# Mutations in a minibinder directed at a putative restriction endonuclease

The target was a putative restriction endonuclease from Micromonosporaceae.

Target sequence: MLRSAAHDAGLHVLEAVNVRVGPARIPIPDLVITTEIDFDELVVDASAVRLVCEILSPSNADTDRVLKRHYYASAGIPWFLLADPKDGTLQLFALDGSEYRAHSAGAPGSPLQLTEPVVVSIDPQELLPPR

Starting binder sequence: RNREVRLRLHGYLIEIEMRTIPPDAPDAVTRLRVRIYGPDGRLLHEASTDVPAPEVADVDAMVHELSPDRLQVDIEVARPDGTIETYRFTFDLQ

A model of the two together, with the target as the first chain:
């Protein structure tokens, strides 16, 4: 659903892609939606990235995700999505100035309604690893 | 868990492996390994360390381009209690 909706909007969904967020800094989000592909460098500049998604660890976790969230916000990435495999929830954040603010959520039986960067209803199962 | 990352910078290929190595031993480890290949495909650098697998709740990597000739890879290991240990690998690419 998400990949086909992005394709219809002229966007690309990429997994495990390196994102340059500053002159020296290249995090590796779990999933990105981007306007550009650079298969030769395997690095996408943050200005082309419309959304990043991080899939939380099943463990107790999340100092790392707070730091990456800051890097993505500082680079101007307009949408940040957290997927929690423990309970199947999604949290969508919108960039507001230099920080992300909670925007909307999804759960099993209550899909996330994404309107940007593409219009689609996201069932959390679509973002969990297959099998 | 396992993550493998590849990227190219200035013609060099950087491979980062964060892999739990099973299974015939009673104590699995998570291997954190960086390999750098030159533009001609030759292996120029390799560094690794092993962390006992029960101490690893999550792994994540970030690449820092310190200069066109110097690269740093930070691998952050989250422990089950939420503390973070950073393993830093620095390479001169010349």
């Amino acid at each position: 659903m998400l990949r086909s909706a992005a394709h219809d909007a002229g966007l690309h969904v990429l997994e495990a892609v390196n994102v340059r967020v500053g002159p020296a800094r290249i995090p590796i989000p779990d999933l990105v939606i981007t306007t550009e592909i650079d298969f030769d460098e395997l690095v996408v500049d943050a200005s082309a990235v419309r959304l990043v998604c991080e899939i939380l660890s099943p463990s107790n976790a999340d100092t790392d995700r707070v730091l990456k969230r800051h890097y993505y916000a500082s680079a101007g990435i307009p949408w940040f999505l957290l997927a929690d495999p423990k309970d199947g929830t999604l949290q969508l954040f919108a960039l507001d100035g230099s920080e992300y603010r909670a925007h909307s959520a999804g759960a099993p039986g209550s899909p996330l309604q994404l309107t940007e960067p593409v219009v689609v209803s996201i069932d959390p199962q679509e973002l969990l690893p297959p099998r | 868990r396992n993550r493998e990352v590849r990227l190219r910078l200035h013609g060099y290929l950087i491979e980062i492996e964060m892999r739990t190595i099973p299974p015939d031993a009673p104590d699995a480890v998570t291997r954190l390994r960086v390999r750098i290949y030159g533009p001609d495909g030759r292996l120029l650098h390799e560094a690794s360390t092993d962390v006992p697998a029960p101490e690893v709740a999550d792994v994540d990597a970030m690449v820092h381009e310190l200069s066109p000739d110097r690269l740093q890879v930070d691998i952050e290991v989250a422990r089950p209690d939420g503390t973070i240990e950073t393993y830093r690998f620095t390479f001169d690419l010349q």

All structures and binding effects described here were computed, and none was measured.

## Strand 5 and the end of strand 1

In trial 1, E65W was predicted to make a poorer binder than the starting design, which served as the reference. E65, on binder strand 5, had formed a salt bridge with target R20 and a backbone hydrogen bond with target A24. The variant could not be placed reliably on the target. Tryptophan cannot form a salt bridge, so the loss of charge pairing probably contributed.

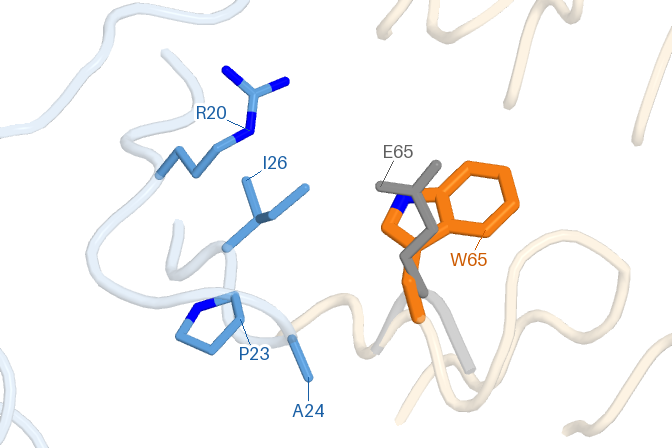
E65W beside target R20, P23, A24 and I26, with the old side chain in gray, the new one in orange and target residues in blue. These views use one predicted model apiece and draw its polar contacts as dashes; the text counts only contacts that most of the models share.

Trial 2 examined the neighboring mutation H64F, and predicted binding was about level with the reference. H64 had only grazed target A24 and R25, so there was little direct contact to lose. The variant's position on the target was uncertain, and histidine was retained.

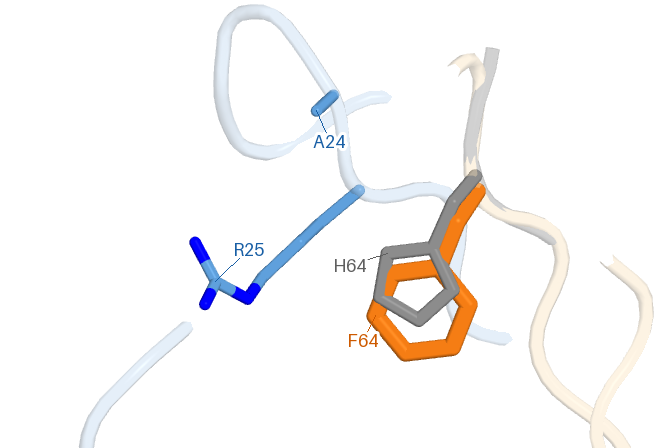
H64F with target A24 and R25.

With D60Y applied in trial 3, predicted binding was reduced. D60, also on strand 5, had paired with K68 on a target helix, and no dependable arrangement emerged for the variant. A bulky neutral ring was presumably a poor substitute for a carboxylate facing a lysine.

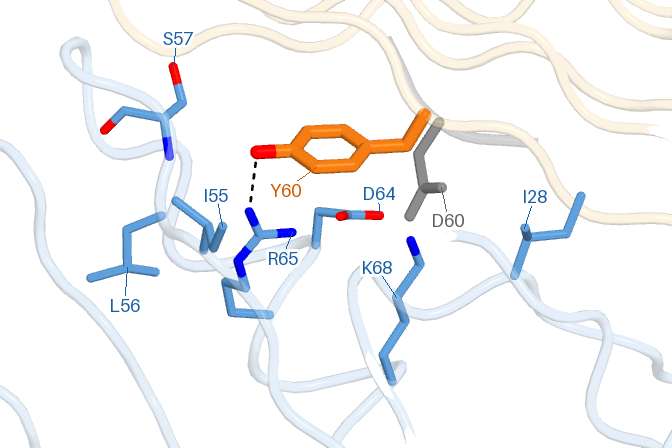
D60Y among target residues including D64, R65 and K68.

Against the reference, A57V in trial 4 was predicted to leave binding essentially unchanged. Binder A57, on strand 5, had lightly touched the target's loop residues S57 and S59, and valine packed against S59. The added contact between a nonpolar side chain and a small polar one brought no evident benefit, and the mutation was not kept.

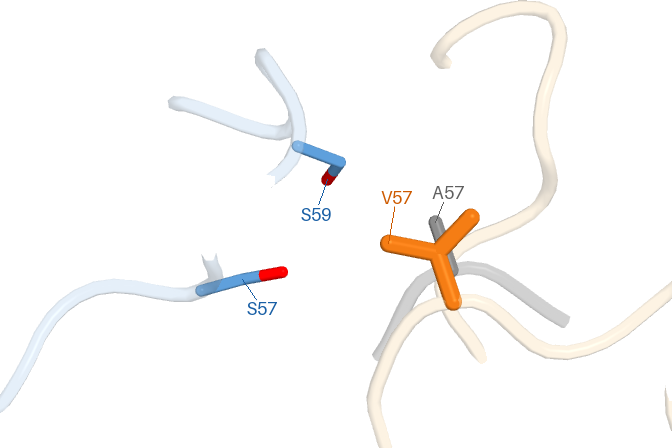
A57V with target S57 and S59.

Trial 5 tested L9Y on binder strand 1, and the result was a predicted loss relative to the reference. L9 had packed on target I26, a natural pairing of two aliphatic side chains. The tyrosine variant had no well-defined binding mode, perhaps because its longer, rigid, hydroxyl-bearing side chain fitted that surface less well.

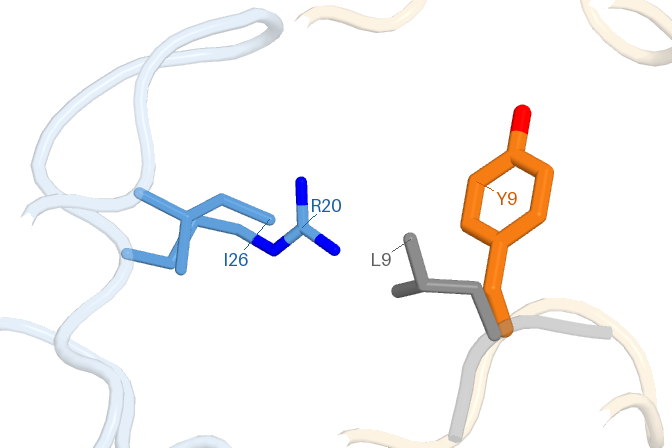
L9Y with target R20 and I26.

With H64I applied in trial 6, predicted binding was enhanced, and this variant became the reference. Like histidine, isoleucine only brushed target A24 and R25, so the contacts did not explain the gain. Residues branched at the β-carbon favor an extended backbone, and isoleucine may have steadied strand 5 between V63 and E65, the binder residues hydrogen-bonded to the target's backbone.

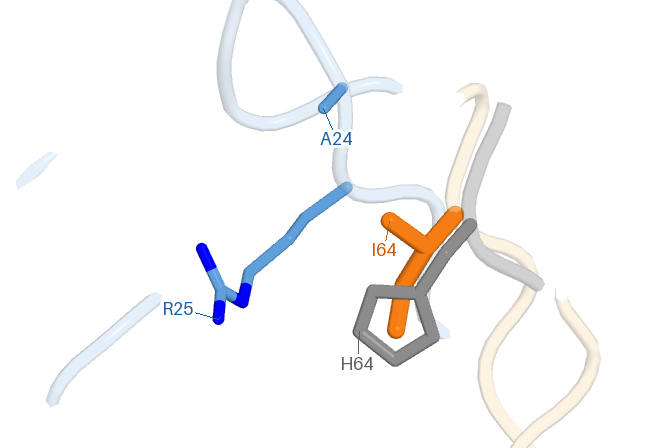
H64I with target A24 and R25.

## The amino terminus and the strands facing target I26 and I28

In trial 7, N2Y was predicted to make a poorer binder than the reference. Position 2 lay in the binder's amino-terminal loop, and neither asparagine nor tyrosine made a lasting contact with the target. The interface offered no direct explanation for the loss.

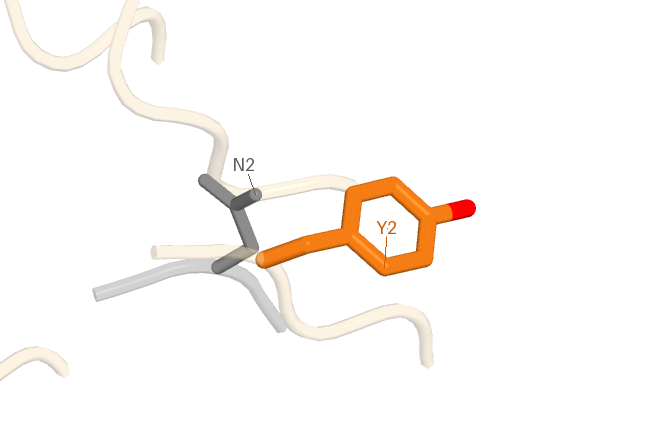
N2Y, with no target residue near enough to be drawn.

Trial 8 examined V59T, and the result was a large predicted loss. V59 had made no persistent target contact, yet the variant could not be positioned with confidence. Threonine resembles valine in shape but replaces a methyl group with a hydroxyl. That polarity may have disturbed the binder's own packing on strand 5, between D58 and D60, both of which had formed salt bridges to the target in the starting design.

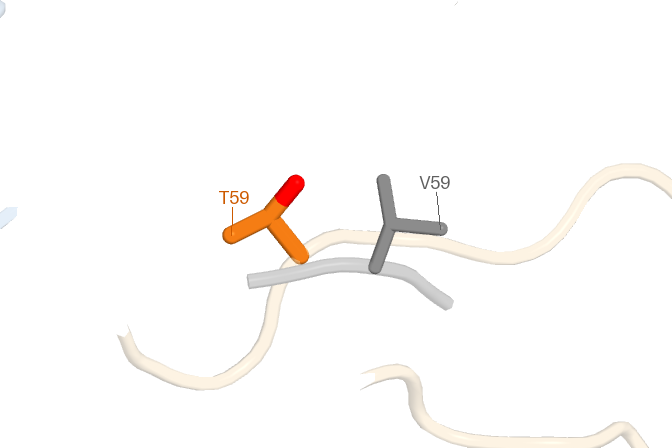
V59T, with the variant laid onto the earlier design's pose and no target residue near enough to be drawn.

With V63E applied in trial 9, predicted binding was sharply reduced. V63, on strand 5, had engaged target I26 through both backbone hydrogen bonding and side-chain packing. The variant lacked a reliable bound arrangement. A carboxylate there would have to shed water against a hydrocarbon side chain, a cost that plausibly contributed.

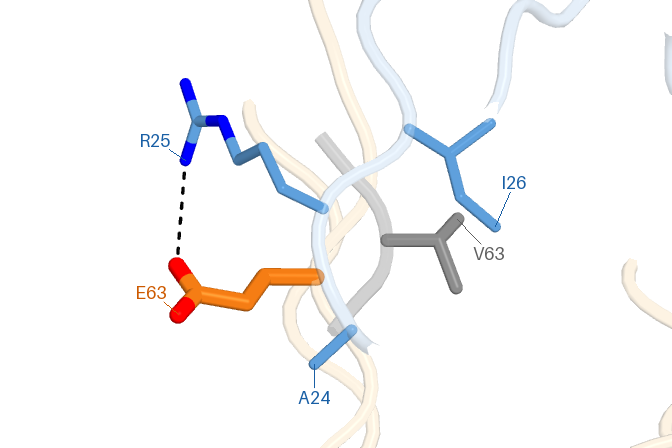
V63E with target A24, R25 and I26.

V63M, in trial 10, was predicted to leave a poorer binder than the reference, although the loss was smaller than with glutamate. Methionine preserved both the backbone hydrogen bond and the packing with target I26. Together, these trials suggested that being nonpolar was only part of the requirement, and that the compact, branched shape of valine also mattered.

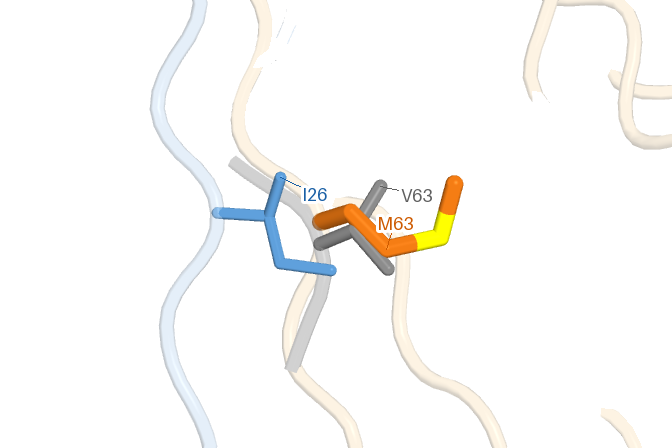
V63M with target I26.

Trial 11 tested V5L, and predicted binding fell far below that of the reference. V5, on binder strand 1, had packed on target I28, whereas the leucine variant had no trustworthy placement. Leucine is one carbon larger and branches farther from the backbone. The result suggested a tight fit, a need for valine's strand preference, or both.

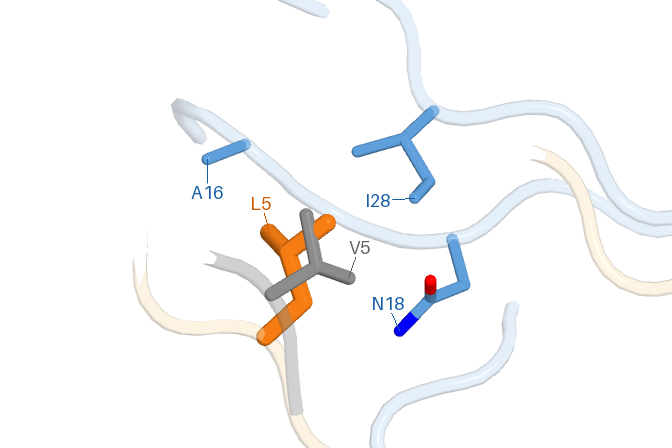
V5L with target A16, N18 and I28.

With R1Y applied in trial 12, predicted binding was greatly reduced. R1, in the binder's terminal loop, had formed a salt bridge with D30 on a target strand. The variant's binding mode was unresolved. Tyrosine could not supply the positive charge, which suggested that this pairing mattered even at the very end of the chain.

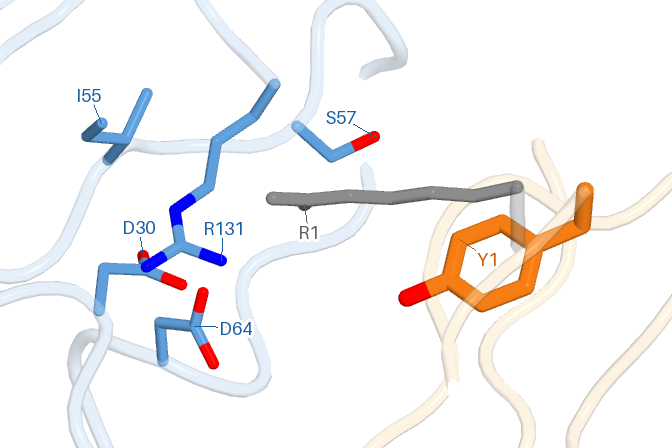
R1Y, laid onto the earlier design's pose, near target residues including D30, I55 and D64.

## Strand 6 and the neighboring contact strands

In trial 13, E76S was predicted to make a better binder, and it was carried forward with H64I in the new reference. E76, on binder strand 6, had only grazed target L67 in the preceding reference, although in the starting design it had lain against the like-charged target D64. Serine made only marginal contact with target D64. Removing a negative charge near that acidic loop was therefore a more likely explanation than any new interaction.

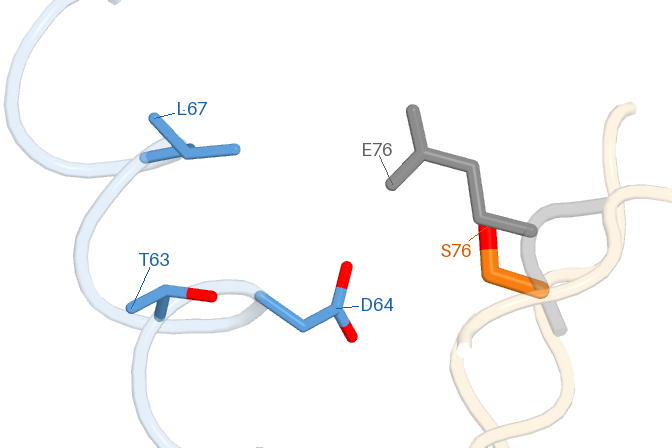
E76S with target T63, D64 and L67.

Trial 14 examined A57H, and the result was a predicted loss relative to the reference. Where alanine had lightly touched target S57 and S59, histidine packed on target P58. As with valine, extra contact with this loop brought no gain, and the larger ring may have been harder to accommodate.

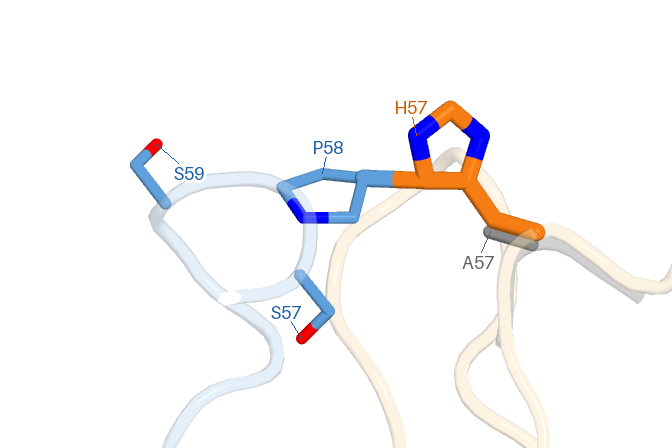
A57H with target S57, P58 and S59.

With R1W/M62L/V63W applied in trial 15, predicted binding was sharply reduced. Binder R1 had paired with target D30 while lying near the like-charged target R65. On strand 5, M62 had packed on target R25, P27 and Y71, and V63 had hydrogen-bonded to and packed on target I26. The variant could not be located reliably on the target. Earlier losses at positions 1 and 63 made both tryptophans plausible contributors, but the three effects could not be separated, and M62L was never tested alone.

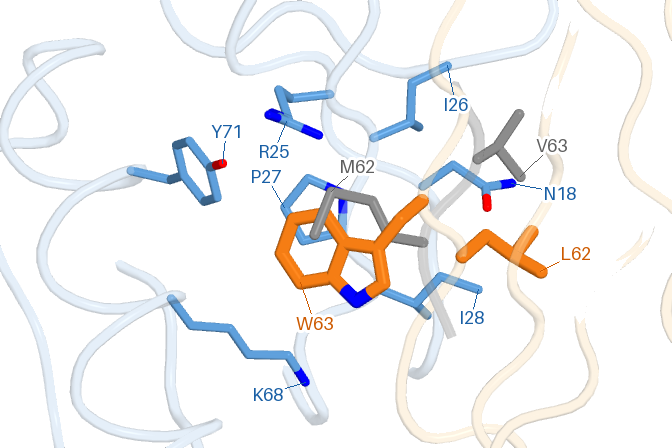
The V63W and M62L mutations among target residues including R25, I26, P27 and Y71.

R8F, in trial 16, was predicted to leave a much poorer binder than the reference. R8, on binder strand 1, had packed on target E41 and formed a backbone hydrogen bond with it. No dependable complex emerged for the variant. Phenylalanine could in principle make the same backbone bond, so the loss more likely reflected putting a nonpolar ring in place of a cation beside the acidic target residues D40 and E41.

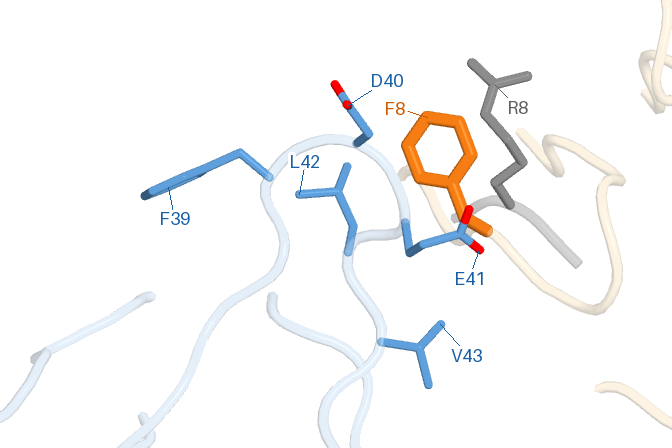
R8F, laid onto the earlier design's pose, with target F39, D40, E41, L42 and V43.

## Contacts around target R20, A24 and D40

Trial 17 tested E65D, and the result was a predicted gain, so the mutation joined H64I and E76S in the reference. Aspartate kept the salt bridge with target R20 and the backbone hydrogen bond with target A24, and it also packed against both residues. Unlike tryptophan, it preserved the charge, and its shorter side chain may have allowed a closer fit than glutamate.

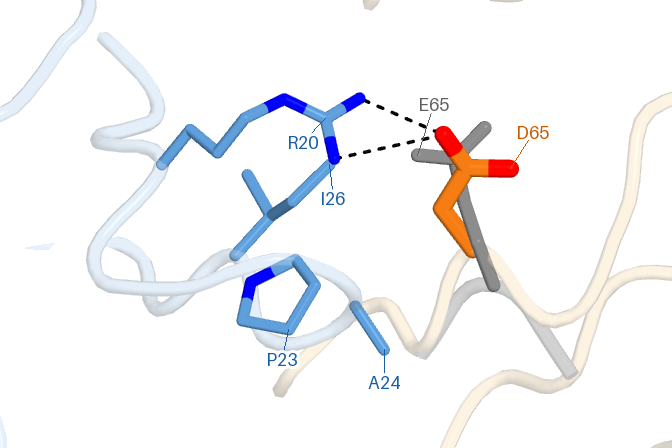
E65D with target R20, P23, A24 and I26.

With I64V applied in trial 18, predicted binding was roughly maintained, and isoleucine was kept. Isoleucine had skimmed target A24 and R25, whereas valine skimmed only A24. Elsewhere, binder D58 gained packing on target D62 and binder I84 on target D64, without a net benefit. The similar performance of two β-branched residues was consistent with position 64 supporting the strand's shape.

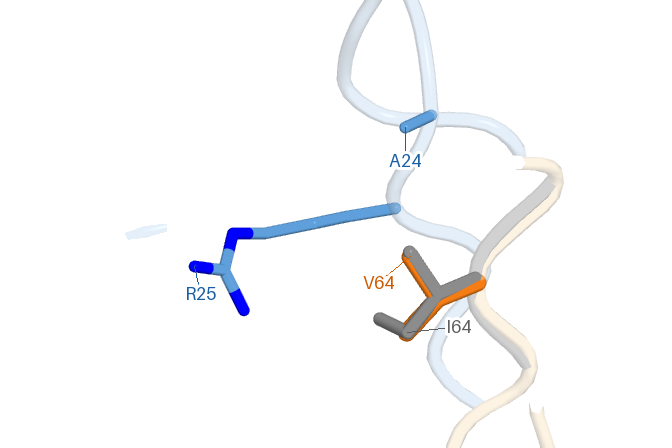
I64V with target A24 and R25.

In trial 19, L7M/R8K/G82E was predicted to make a better binder than the reference, and all three mutations were kept. On strand 1, L7 had packed on target N18 and V43. Methionine also reached target I26, a contact that leucine had made in the starting design. K8 retained arginine's packing and backbone hydrogen bond with target E41, and added packing and a salt bridge with target D40. On strand 7, E82 packed on target A61, which glycine had hardly touched.

The new salt bridge suited the acidic target loop, but no mutation was isolated, so the gain could be assigned only to the set. Binder D58 and I84 again gained packing on target D62 and D64, respectively, though the same contacts had accompanied no improvement in trial 18.

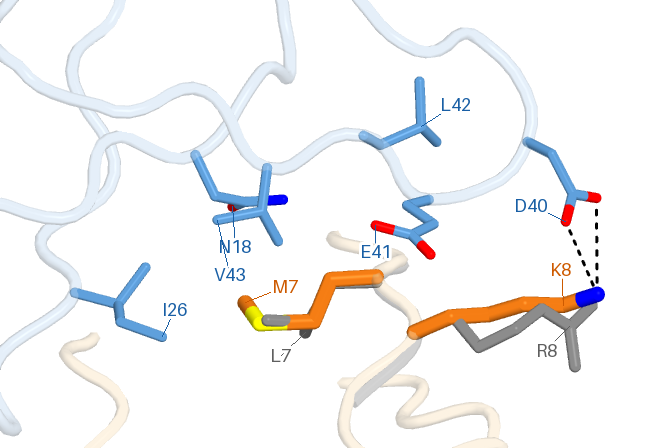
The L7M and R8K mutations with target N18, I26, D40, E41, L42 and V43.

## The assembled interface

The best design overall carried L7M/R8K/H64I/E65D/E76S/G82E. It was predicted to bind far better than the starting design, and its interface was modelled with confidence.

Final binder sequence: RNREVRMKLHGYLIEIEMRTIPPDAPDAVTRLRVRIYGPDGRLLHEASTDVPAPEVADVDAMVIDLSPDRLQVDISVARPDETIETYRFTFDLQ

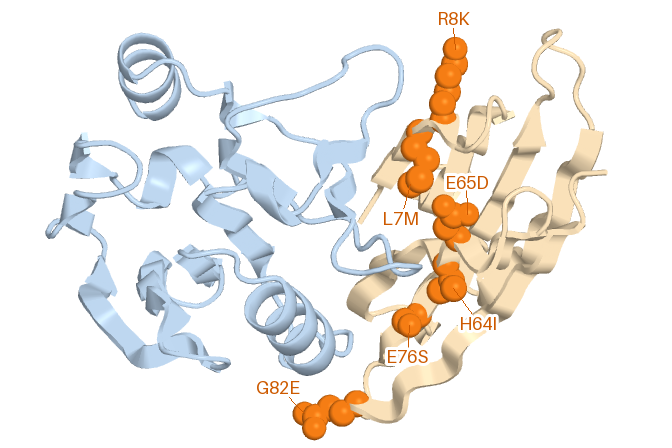
The whole final complex, with the target in pale blue, the binder in pale orange and side chains that differ from the start as orange spheres.

The predictions favored an interface carried by binder strands 1 and 5. Their backbones were hydrogen-bonded to the target, with binder R6 bonding to N18, K8 to E41, V63 to I26 and D65 to A24. The target's I26 and I28 called for closely fitted aliphatic side chains, supplied by binder V5, M7, L9 and V63, while binder M62 covered target R25, P27 and Y71. Larger replacements at binder positions 5, 9 and 63 were all disfavored, as was a charge at 63.

Around this nonpolar center, the predictions favored complementary charge. Basic residues at binder positions 1 and 3 met target D30, and lysine at 8 met target D40. Acidic residues at binder positions 58 and 60 faced target R65 and K68, and aspartate was preferred at 65, opposite target R20. Aromatic replacements fared poorly at binder positions 1, 8, 60 and 65.

At the margins, the predictions favored a small residue at binder position 57 and serine over glutamate at 76, near the target's acidic D64. They also favored valine over threonine at 59, asparagine over tyrosine at 2, and a β-branched nonpolar residue at 64, although these three binder positions made little or no contact with the target.